Binder notes: a nanobody against the LeuA allosteric domain

Target, the 2-isopropylmalate synthase LeuA allosteric (dimerisation) domain-containing protein from Chitinophagaceae: MKNSYLMHIDEQTTQGIPLEDISFLSSFKANLLEELLEEISVVEVTLSNPGSNEVAALIKVGAQSGEYTGYSVAIRWEAAIAKAFESIRYHIDLIANSPVKENIN
Starting nanobody (VHH), the first parent sequence: QVQLQESGGGLVQAGGSLRLSCAVSGISLRILDVYWYRQAPGKQRELVAIIDTRSNTPYADSAKGRFTISRDNTKNTVYLQMDNLKPEDTAVYYCNALRGTDTYWGQGTQVTVSS

Predicted complex (target, then binder):
Amino acid sequence: MKNSYLMHIDEQTTQGIPLEDISFLSSFKANLLEELLEEISVVEVTLSNPGSNEVAALIKVGAQSGEYTGYSVAIRWEAAIAKAFESIRYHIDLIANSPVKENIN
Amino acid sequence: QVQLQESGGGLVQAGGSLRLSCAVSGISLRILDVYWYRQAPGKQRELVAIIDTRSNTPYADSAKGRFTISRDNTKNTVYLQMDNLKPEDTAVYYCNALRGTDTYWGQGTQVTVSS
């Protein structure tokens, strides 16, 4: 509800998942990214059906450092969102902890 | 193999409290994100509270200030403490656990709040 960024939700699944639940889970996951990203301005969440009984989550996060995209498919929408955010976090962690930066003698 | 079992539901007067439990077997609670949902008659199921593997505990607006989610890793159990209950909290409450793309559900426990 009280986010420092704009949340866009595009729910296109046949399940009709409540927007409030998508916003709650997505806001929770996005707020964790503020540990790693400065000035998140927008979070876009798209849920769709790539097959008959699966949910795809496409997450785009706009921050000062650029745009980050995560994508996952799962049977449950909650898992699809969680994994898509996890892939974004993983990529951010890799950039922040580049092996070149950790070359210690 | 993996099972989630809710308990602690029942009938309570408005203003009262209940403590729900979600006992997990077949997998360590330490590697799970756990969600509490509820579903009132005639309504869509809604997410109420989350506890992740790092013990972050966000709440839905309807639960903030009244509900507290917690876990006991030694008992492999997640709790939902519900205080200042209102008739609007009447629902079947479900725990749901996530590990990657794997999800597990309990059978639900009925909470009924009388005025």
């Amino acid at each position: 509800m009280k986010n420092s960024y704009l949340m866009h939700i595009d729910e296109q699944t046949t399940q009709g998942i409540p927007l409030e639940d998508i916003s709650f889970l997505s806001s929770f996951k996005a707020n964790l990214l503020e540990e790693l990203l400065e000035e998140i301005s927008v979070v876009e969440v798209t849920l769709s059906n790539p097959g008959s009984n699966e949910v795809a989550a496409l997450i785009k996060v706009g921050a000062q450092s650029g745009e980050y995209t995560g994508y996952s498919v799962a049977i449950r929408w909650e898992a699809a969102i969680a994994k898509a955010f996890e892939s974004i976090r993983y990529h951010i962690d890799l950039i922040a902890n580049s092996p070149v930066k950790e070359n210690i003698n | 193999q993996v099972q989630l079992q809710e308990s602690g539901g029942g009938l309570v007067q408005a203003g009262g409290s209940l403590r729900l439990s979600c006992a997990v077997s077949g997998i360590s609670l330490r590697i799970l994100d756990v969600y509490w949902y509820r579903q009132a008659p005639g309504k869509q199921r809604e997410l109420v509270a989350i506890i992740d593997t790092r013990s972050n505990t966000p709440y839905a607006d309807s639960a903030k200030g009244r509900f507290t989610i917690s876990r006991d890793n030694t008992k492999n159990t997640v709790y939902l403490q519900m205080d200042n209950l209102k008739p609007e909290d009447t629902a079947v409450y479900y725990c749901n656990a996530l590990r990657g793309t794997d999800t597990y559900w309990g059978q639900g426990t009925q909470v009924t709040v009388s005025s």

LeuA enzymes catalyse a step in leucine biosynthesis. Residues of both proteins are numbered sequentially along the chains shown, so nanobody numbers may differ from antibody schemes. Nothing here was measured in a laboratory: the structures are computed models, and each effect was called from a prediction of how well the two chains fit together.

The starting nanobody was modelled against two helical stretches of the target and the loops and strand beside them. On the first helix, target residues F24, L25 and F28 formed a greasy patch, with D21, K29 and E35 adding charge. Binder residues I50, D52, N56 and P58 of CDR2, together with framework residues L47 and A60, covered much of that patch. Binder D33 in CDR1 paired with target K29, and binder R54 with target E35. On the other side, CDR3 and framework residues of the binder met target R76, E78, A79 and A74. Each mutant below was compared with the parent sequence of its moment.

1. The first mutant carried P58G in CDR2. P58 had rested against target F24 and F28. With P58G in place, the binder was predicted to bind the target better, and the change was carried forward. G58 kept only slight contact with the two phenylalanines, while neighbouring I50 now also reached L25 and N56 reached L32. Y35 moved its contact from L25 to E78. A likely reason is that the smaller, more flexible glycine let the rest of the loop settle closer to the helix.

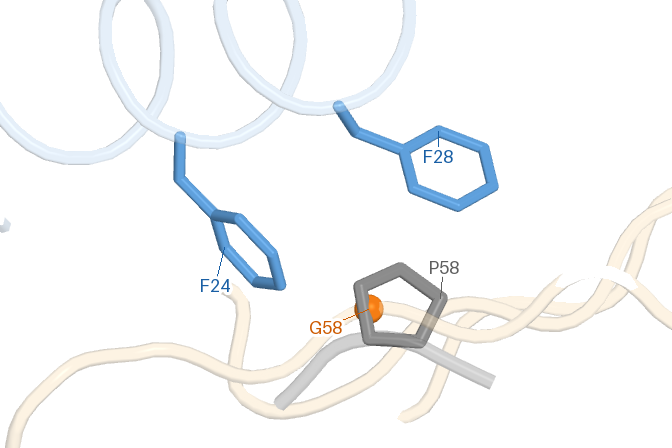
P58G close-up, with the old side chain in gray, the new residue in orange and target residues F24 and F28 in blue. Here and below, any dashes link polar atoms that lie close in one sampled model; a bond that most other predictions lack is treated as absent in the text.

2. The next mutant carried I50R, also in CDR2. In the parent sequence, I50 sat against target F24, L25 and F28. Swapped into the parent sequence, I50R was predicted to impair binding severely. The change was dropped, and the model found no placement for R50 that could be trusted. Arginine is long and charged, so it was probably a poor substitute for a greasy side chain facing two phenylalanines and a leucine.

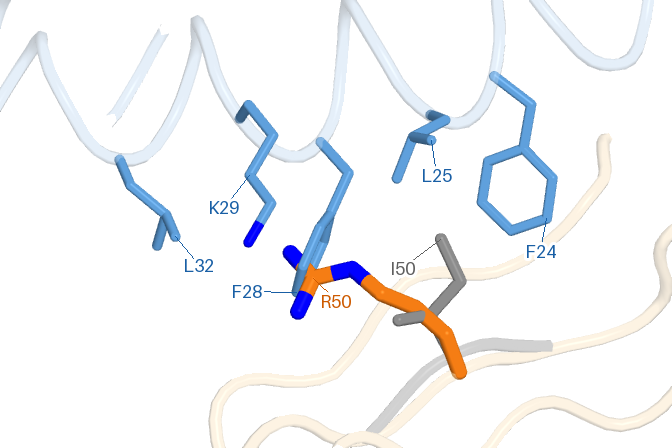
I50R close-up, laid onto the earlier design's pose, with target residues F24, L25, F28, K29 and L32.

3. This mutant carried G58F. G58 made only light contact with target F24 and F28, leaving open whether a large aromatic ring could use that surface. Once G58F was made, the predicted interaction with the target was badly undermined, and G58 was kept. F58 had no reliable modelled position. The likeliest explanation is size: a bulky ring had to fit where the parent sequence had no side chain at all.

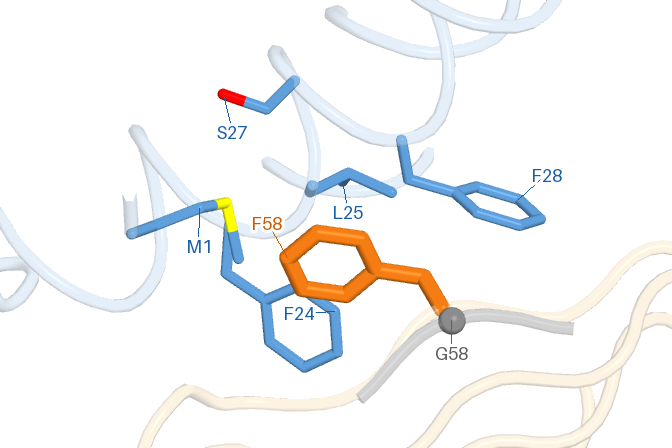
G58F close-up, laid onto the earlier design's pose, with target residues M1, F24, L25, S27 and F28.

4. The same position was then changed to leucine, G58L, a greasy residue without an aromatic ring. The starting point was again a glycine lightly touching target F24 and F28. Carrying G58L, the complex was predicted to be far less stable than the parent sequence's, so the change was not kept. L58 could not be placed with confidence either. As leucine and phenylalanine share bulk but not aromaticity, crowding seems the more likely problem.

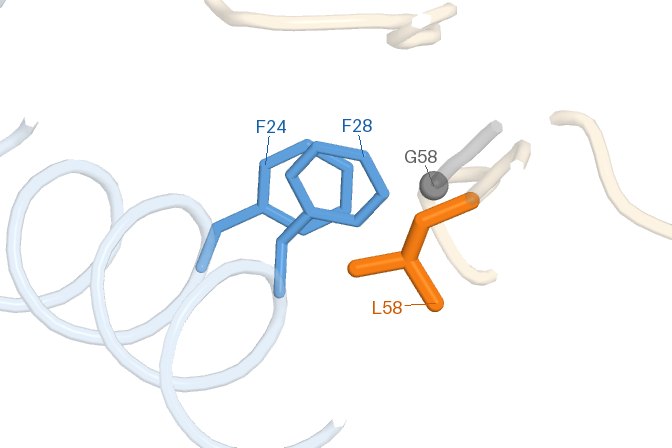
G58L close-up, with target residues F24 and F28.

5. The D52I mutant replaced a charged CDR2 residue with a greasy one. D52 had lain against target F28. With D52I in place, the binder was predicted to bind the target worse, and D52 stayed. I52 still met F28 and added L32, while Y35 exchanged its contact with E78 for one with L25. The extra greasy contact evidently did not compensate, and the modelled contacts do not show why; loss of the aspartate's negative charge is one possibility.

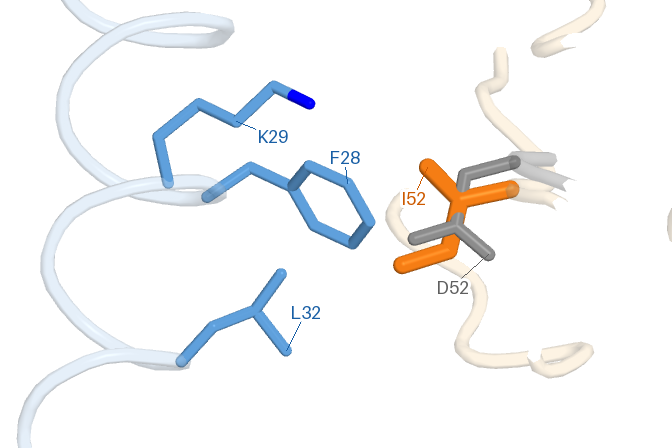
D52I close-up, with target residues F28, K29 and L32.

6. In CDR3, L98A trimmed a leucine that had covered target E78 and A79. Swapped into the parent sequence, L98A was predicted to leave binding about unchanged, and it was not carried forward. A98 made only a faint contact with target R76, and Y35 no longer lay against E78. On this evidence the leucine's bulk contributed little, although the contacts alone would have suggested a loss.

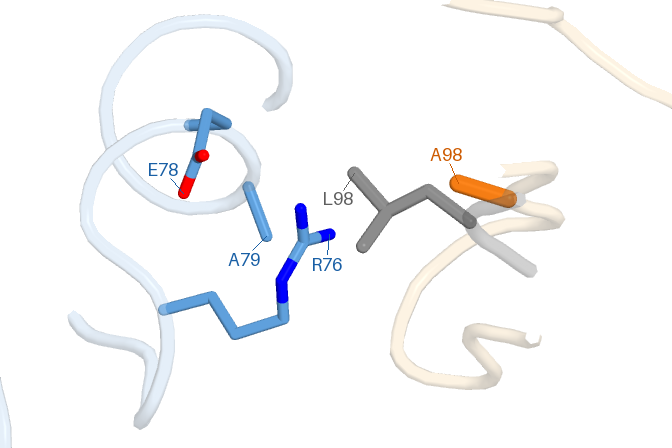
L98A close-up, with target residues R76, E78 and A79.

7. L98H tested a polar ring at the same position, where L98 had been in contact with target E78 and A79. Once L98H was made, the interaction was predicted to be preserved much as in the parent sequence, which kept its leucine. H98 touched R76 and A79, and binder Q44 gained contact with target P18. A small, a greasy and a polar residue all gave similar results here, so this edge of the interface is probably undemanding.

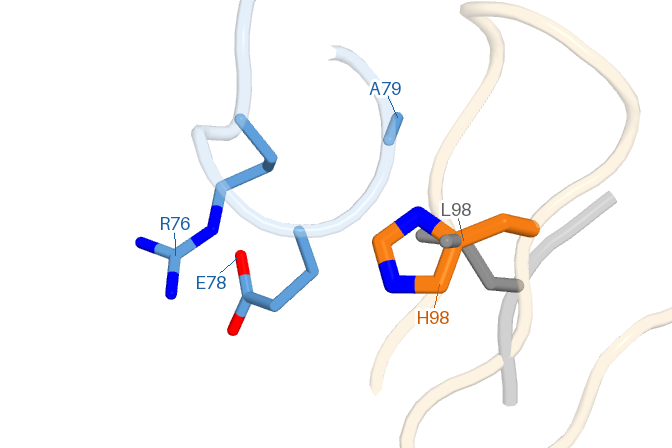
L98H close-up, with target residues R76, E78 and A79.

8. The D33E mutant lengthened an acidic side chain in CDR1 by one carbon. D33 had paired with target K29 in the starting model, but in the current parent sequence it only grazed that lysine. Carrying D33E, the complex was predicted to be more stable than the parent sequence's, and E33 was carried forward. E33 formed a salt bridge with K29. The longer side chain probably let the negative charge reach the lysine more easily.

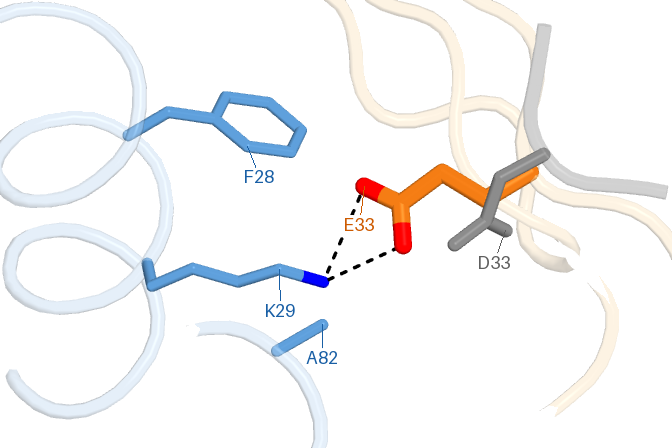
D33E close-up, with target residues F28, K29 and A82.

9. E33N then removed the charge from that position, where E33 had been paired with target K29. With E33N in place, the binder was predicted to bind the target worse, so E33 remained. N33 held no lasting contact with the target. Other contacts went too: Y35 with E78, R54 with E35, and T101 with A74. Asparagine is polar but neutral, so losing the attraction to K29 is a reasonable explanation.

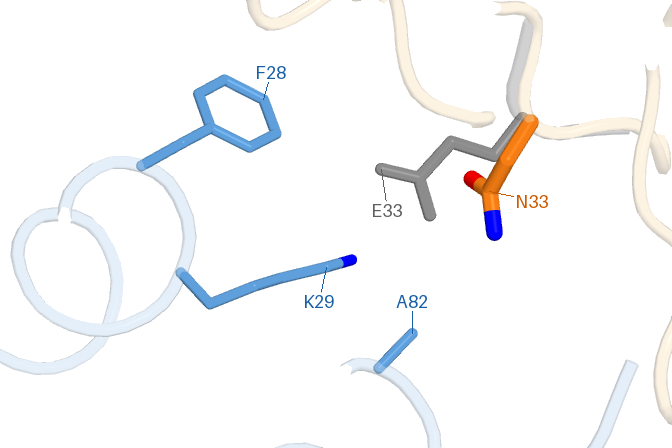
E33N close-up, with target residues F28, K29 and A82.

10. T101D placed an acid in CDR3, where T101 had sat against target A74. Swapped into the parent sequence, T101D was not predicted to alter binding appreciably, and T101 was retained. D101 formed a salt bridge with target K83, and the side chain of binder D61 hydrogen-bonded to the backbone of target M1. However, the salt bridge between binder R54 and target E35 disappeared. The gains and the loss may have roughly cancelled.

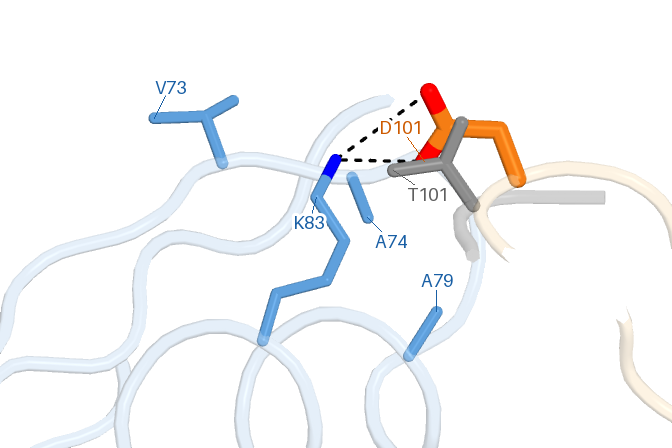
T101D close-up, with target residues V73, A74, A79 and K83.

11. T103D put an acid at another CDR3 position, where T103 had rested against target R76. Once T103D was made, the predicted interaction with the target was undermined, and the change was dropped. This happened even though D103 stayed against R76 and formed a salt bridge with it, while binder R45, another positive charge, no longer sat close to that arginine. The contacts do not explain the result.

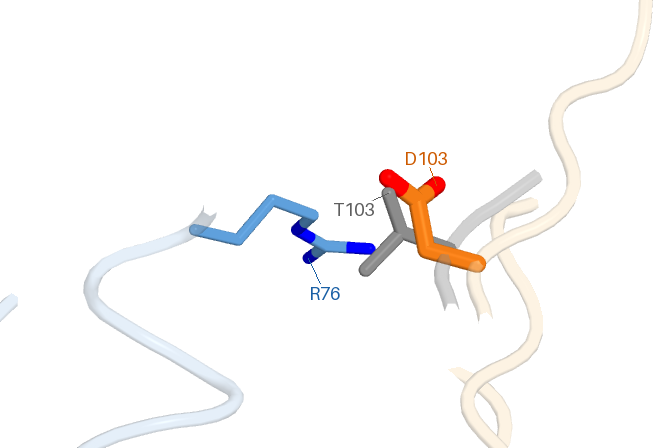
T103D close-up, with target residue R76.

12. T101W tried a large aromatic residue where T101 had touched target A74. Carrying T101W, the complex was predicted to be about as stable as the parent sequence's, and the change was not adopted. The side chain of W101 hydrogen-bonded to the backbone of target V73 and lay against A74 and K83, while binder R45 was no longer near target R76. The larger contact brought no predicted benefit, for reasons the model does not make clear.

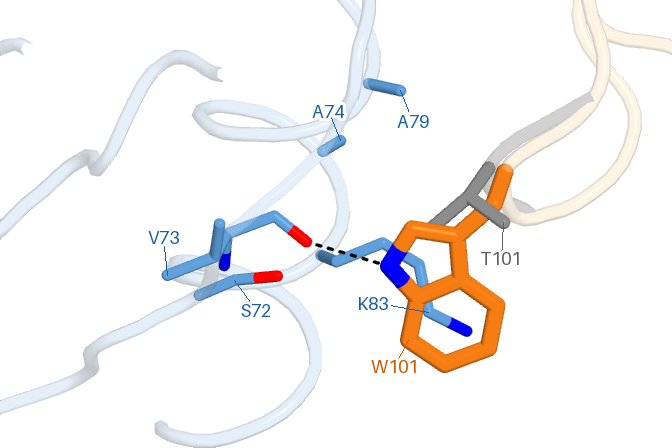
T101W close-up, with target residues S72, V73, A74, A79 and K83.

13. The Y35W mutant exchanged one aromatic residue for a larger one in CDR1. Y35 had been in contact with target L25 and E78. With Y35W in place, the binder was predicted to bind the target worse, and Y35 was kept. W35 touched the same two residues, and T101 gained contact with K83. The contact list therefore does not account for the drop, though tryptophan's greater size may have fitted less well.

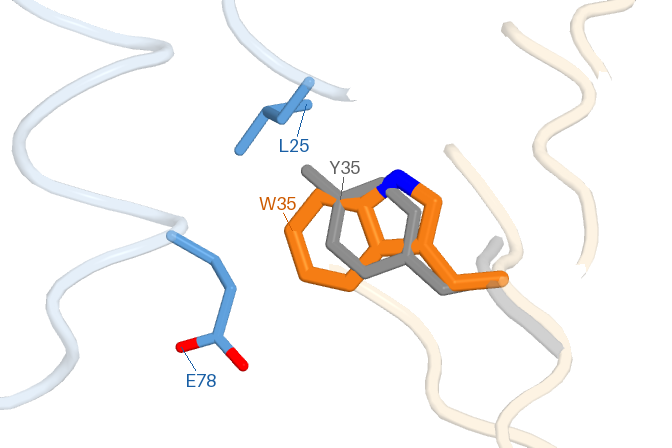
Y35W close-up, with target residues L25 and E78.

14. N96F brought an aromatic ring into CDR3, at a position where N96 had only brushed target E78. Swapped into the parent sequence, N96F was predicted to improve binding, and F96 was carried forward. The ring lay against E78, while framework residue W105 lost its contact with R76. The phenylalanine probably helped by covering more surface than the small polar asparagine.

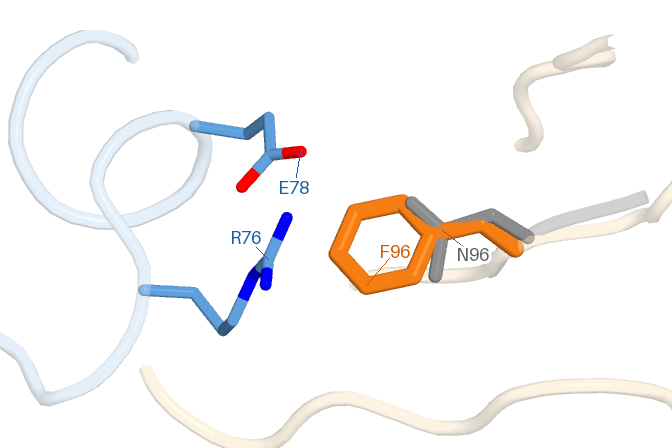
N96F close-up, with target residues R76 and E78.

15. Y35W was tested again, now in a parent sequence containing F96. Y35 still touched target L25 and E78. Once Y35W was made, the interaction was again predicted to be weakened, and the tyrosine stayed. W35 kept both contacts, with no other difference in the model to explain the result. Poorer accommodation of the larger ring system remains a possibility, and the new F96 had not made tryptophan acceptable.

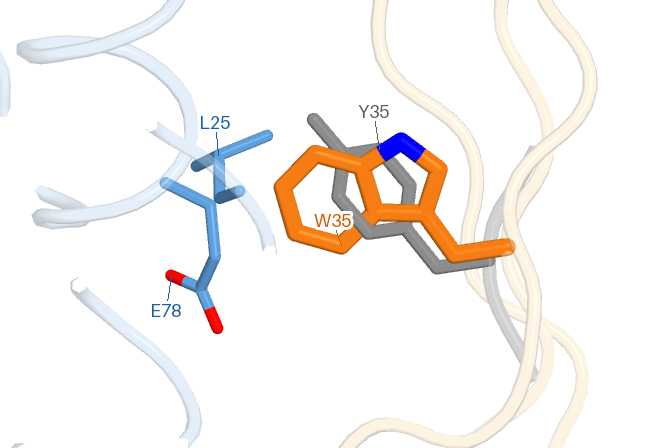
Y35W close-up in the parent sequence containing F96, with target residues L25 and E78.

16. T101M offered a longer, flexible and greasy side chain in place of T101, which touched target A74. Carrying T101M, the complex was predicted to be about as stable as the parent sequence's, and T101 was retained. M101 covered A74 and also reached K83. As with aspartate and tryptophan at this position, added contact with K83 brought no clear predicted gain.

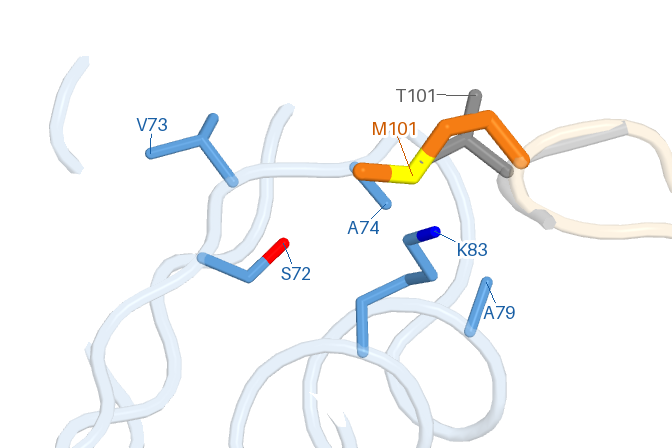
T101M close-up, with target residues S72, V73, A74, A79 and K83.

The best design overall combined P58G, D33E and N96F, and was predicted to bind far better than the starting nanobody.

Final nanobody: QVQLQESGGGLVQAGGSLRLSCAVSGISLRILEVYWYRQAPGKQRELVAIIDTRSNTGYADSAKGRFTISRDNTKNTVYLQMDNLKPEDTAVYYCFALRGTDTYWGQGTQVTVSS

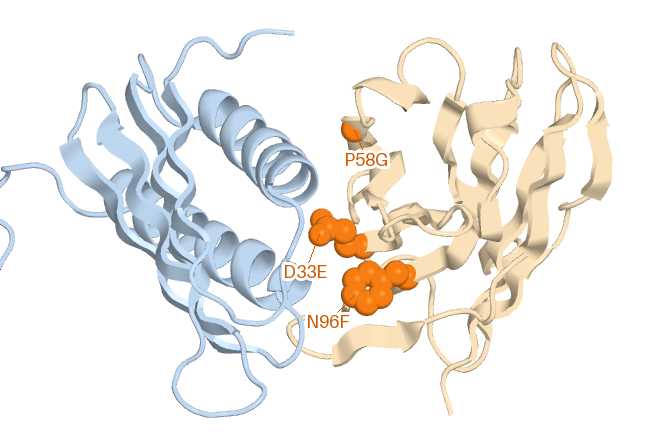
The whole final complex, with the target in pale blue, the binder in pale orange and the side chains that differ from the start as orange spheres.

What this target wants from a binder

The predictions favor a greasy CDR2 surface against target F24, L25 and F28. Isoleucine suits position 50, where arginine was strongly disfavored. Position 58 should stay small: glycine was preferred to proline, and both leucine and phenylalanine were predicted to be very damaging. D52 is best left alone, since isoleucine did worse despite touching more of the target.

In CDR1, position 33 calls for a negative charge facing target K29. Glutamate was favored over aspartate, and neutral asparagine was worse. Position 35 favors tyrosine over tryptophan, a result seen in two parent sequences but not explained by the contacts.

In CDR3, an aromatic ring at position 96 was favored beside target E78. Positions 98 and 101 tolerated varied side chains without clear gain, so they are poor places to expect improvement from the types tried. At position 103, aspartate is best avoided, even though it paired with target R76: a new salt bridge does not guarantee a better prediction.

L47, Y37, Q44 and R54 also held contacts in the final model, but none was varied, so their importance remains untested.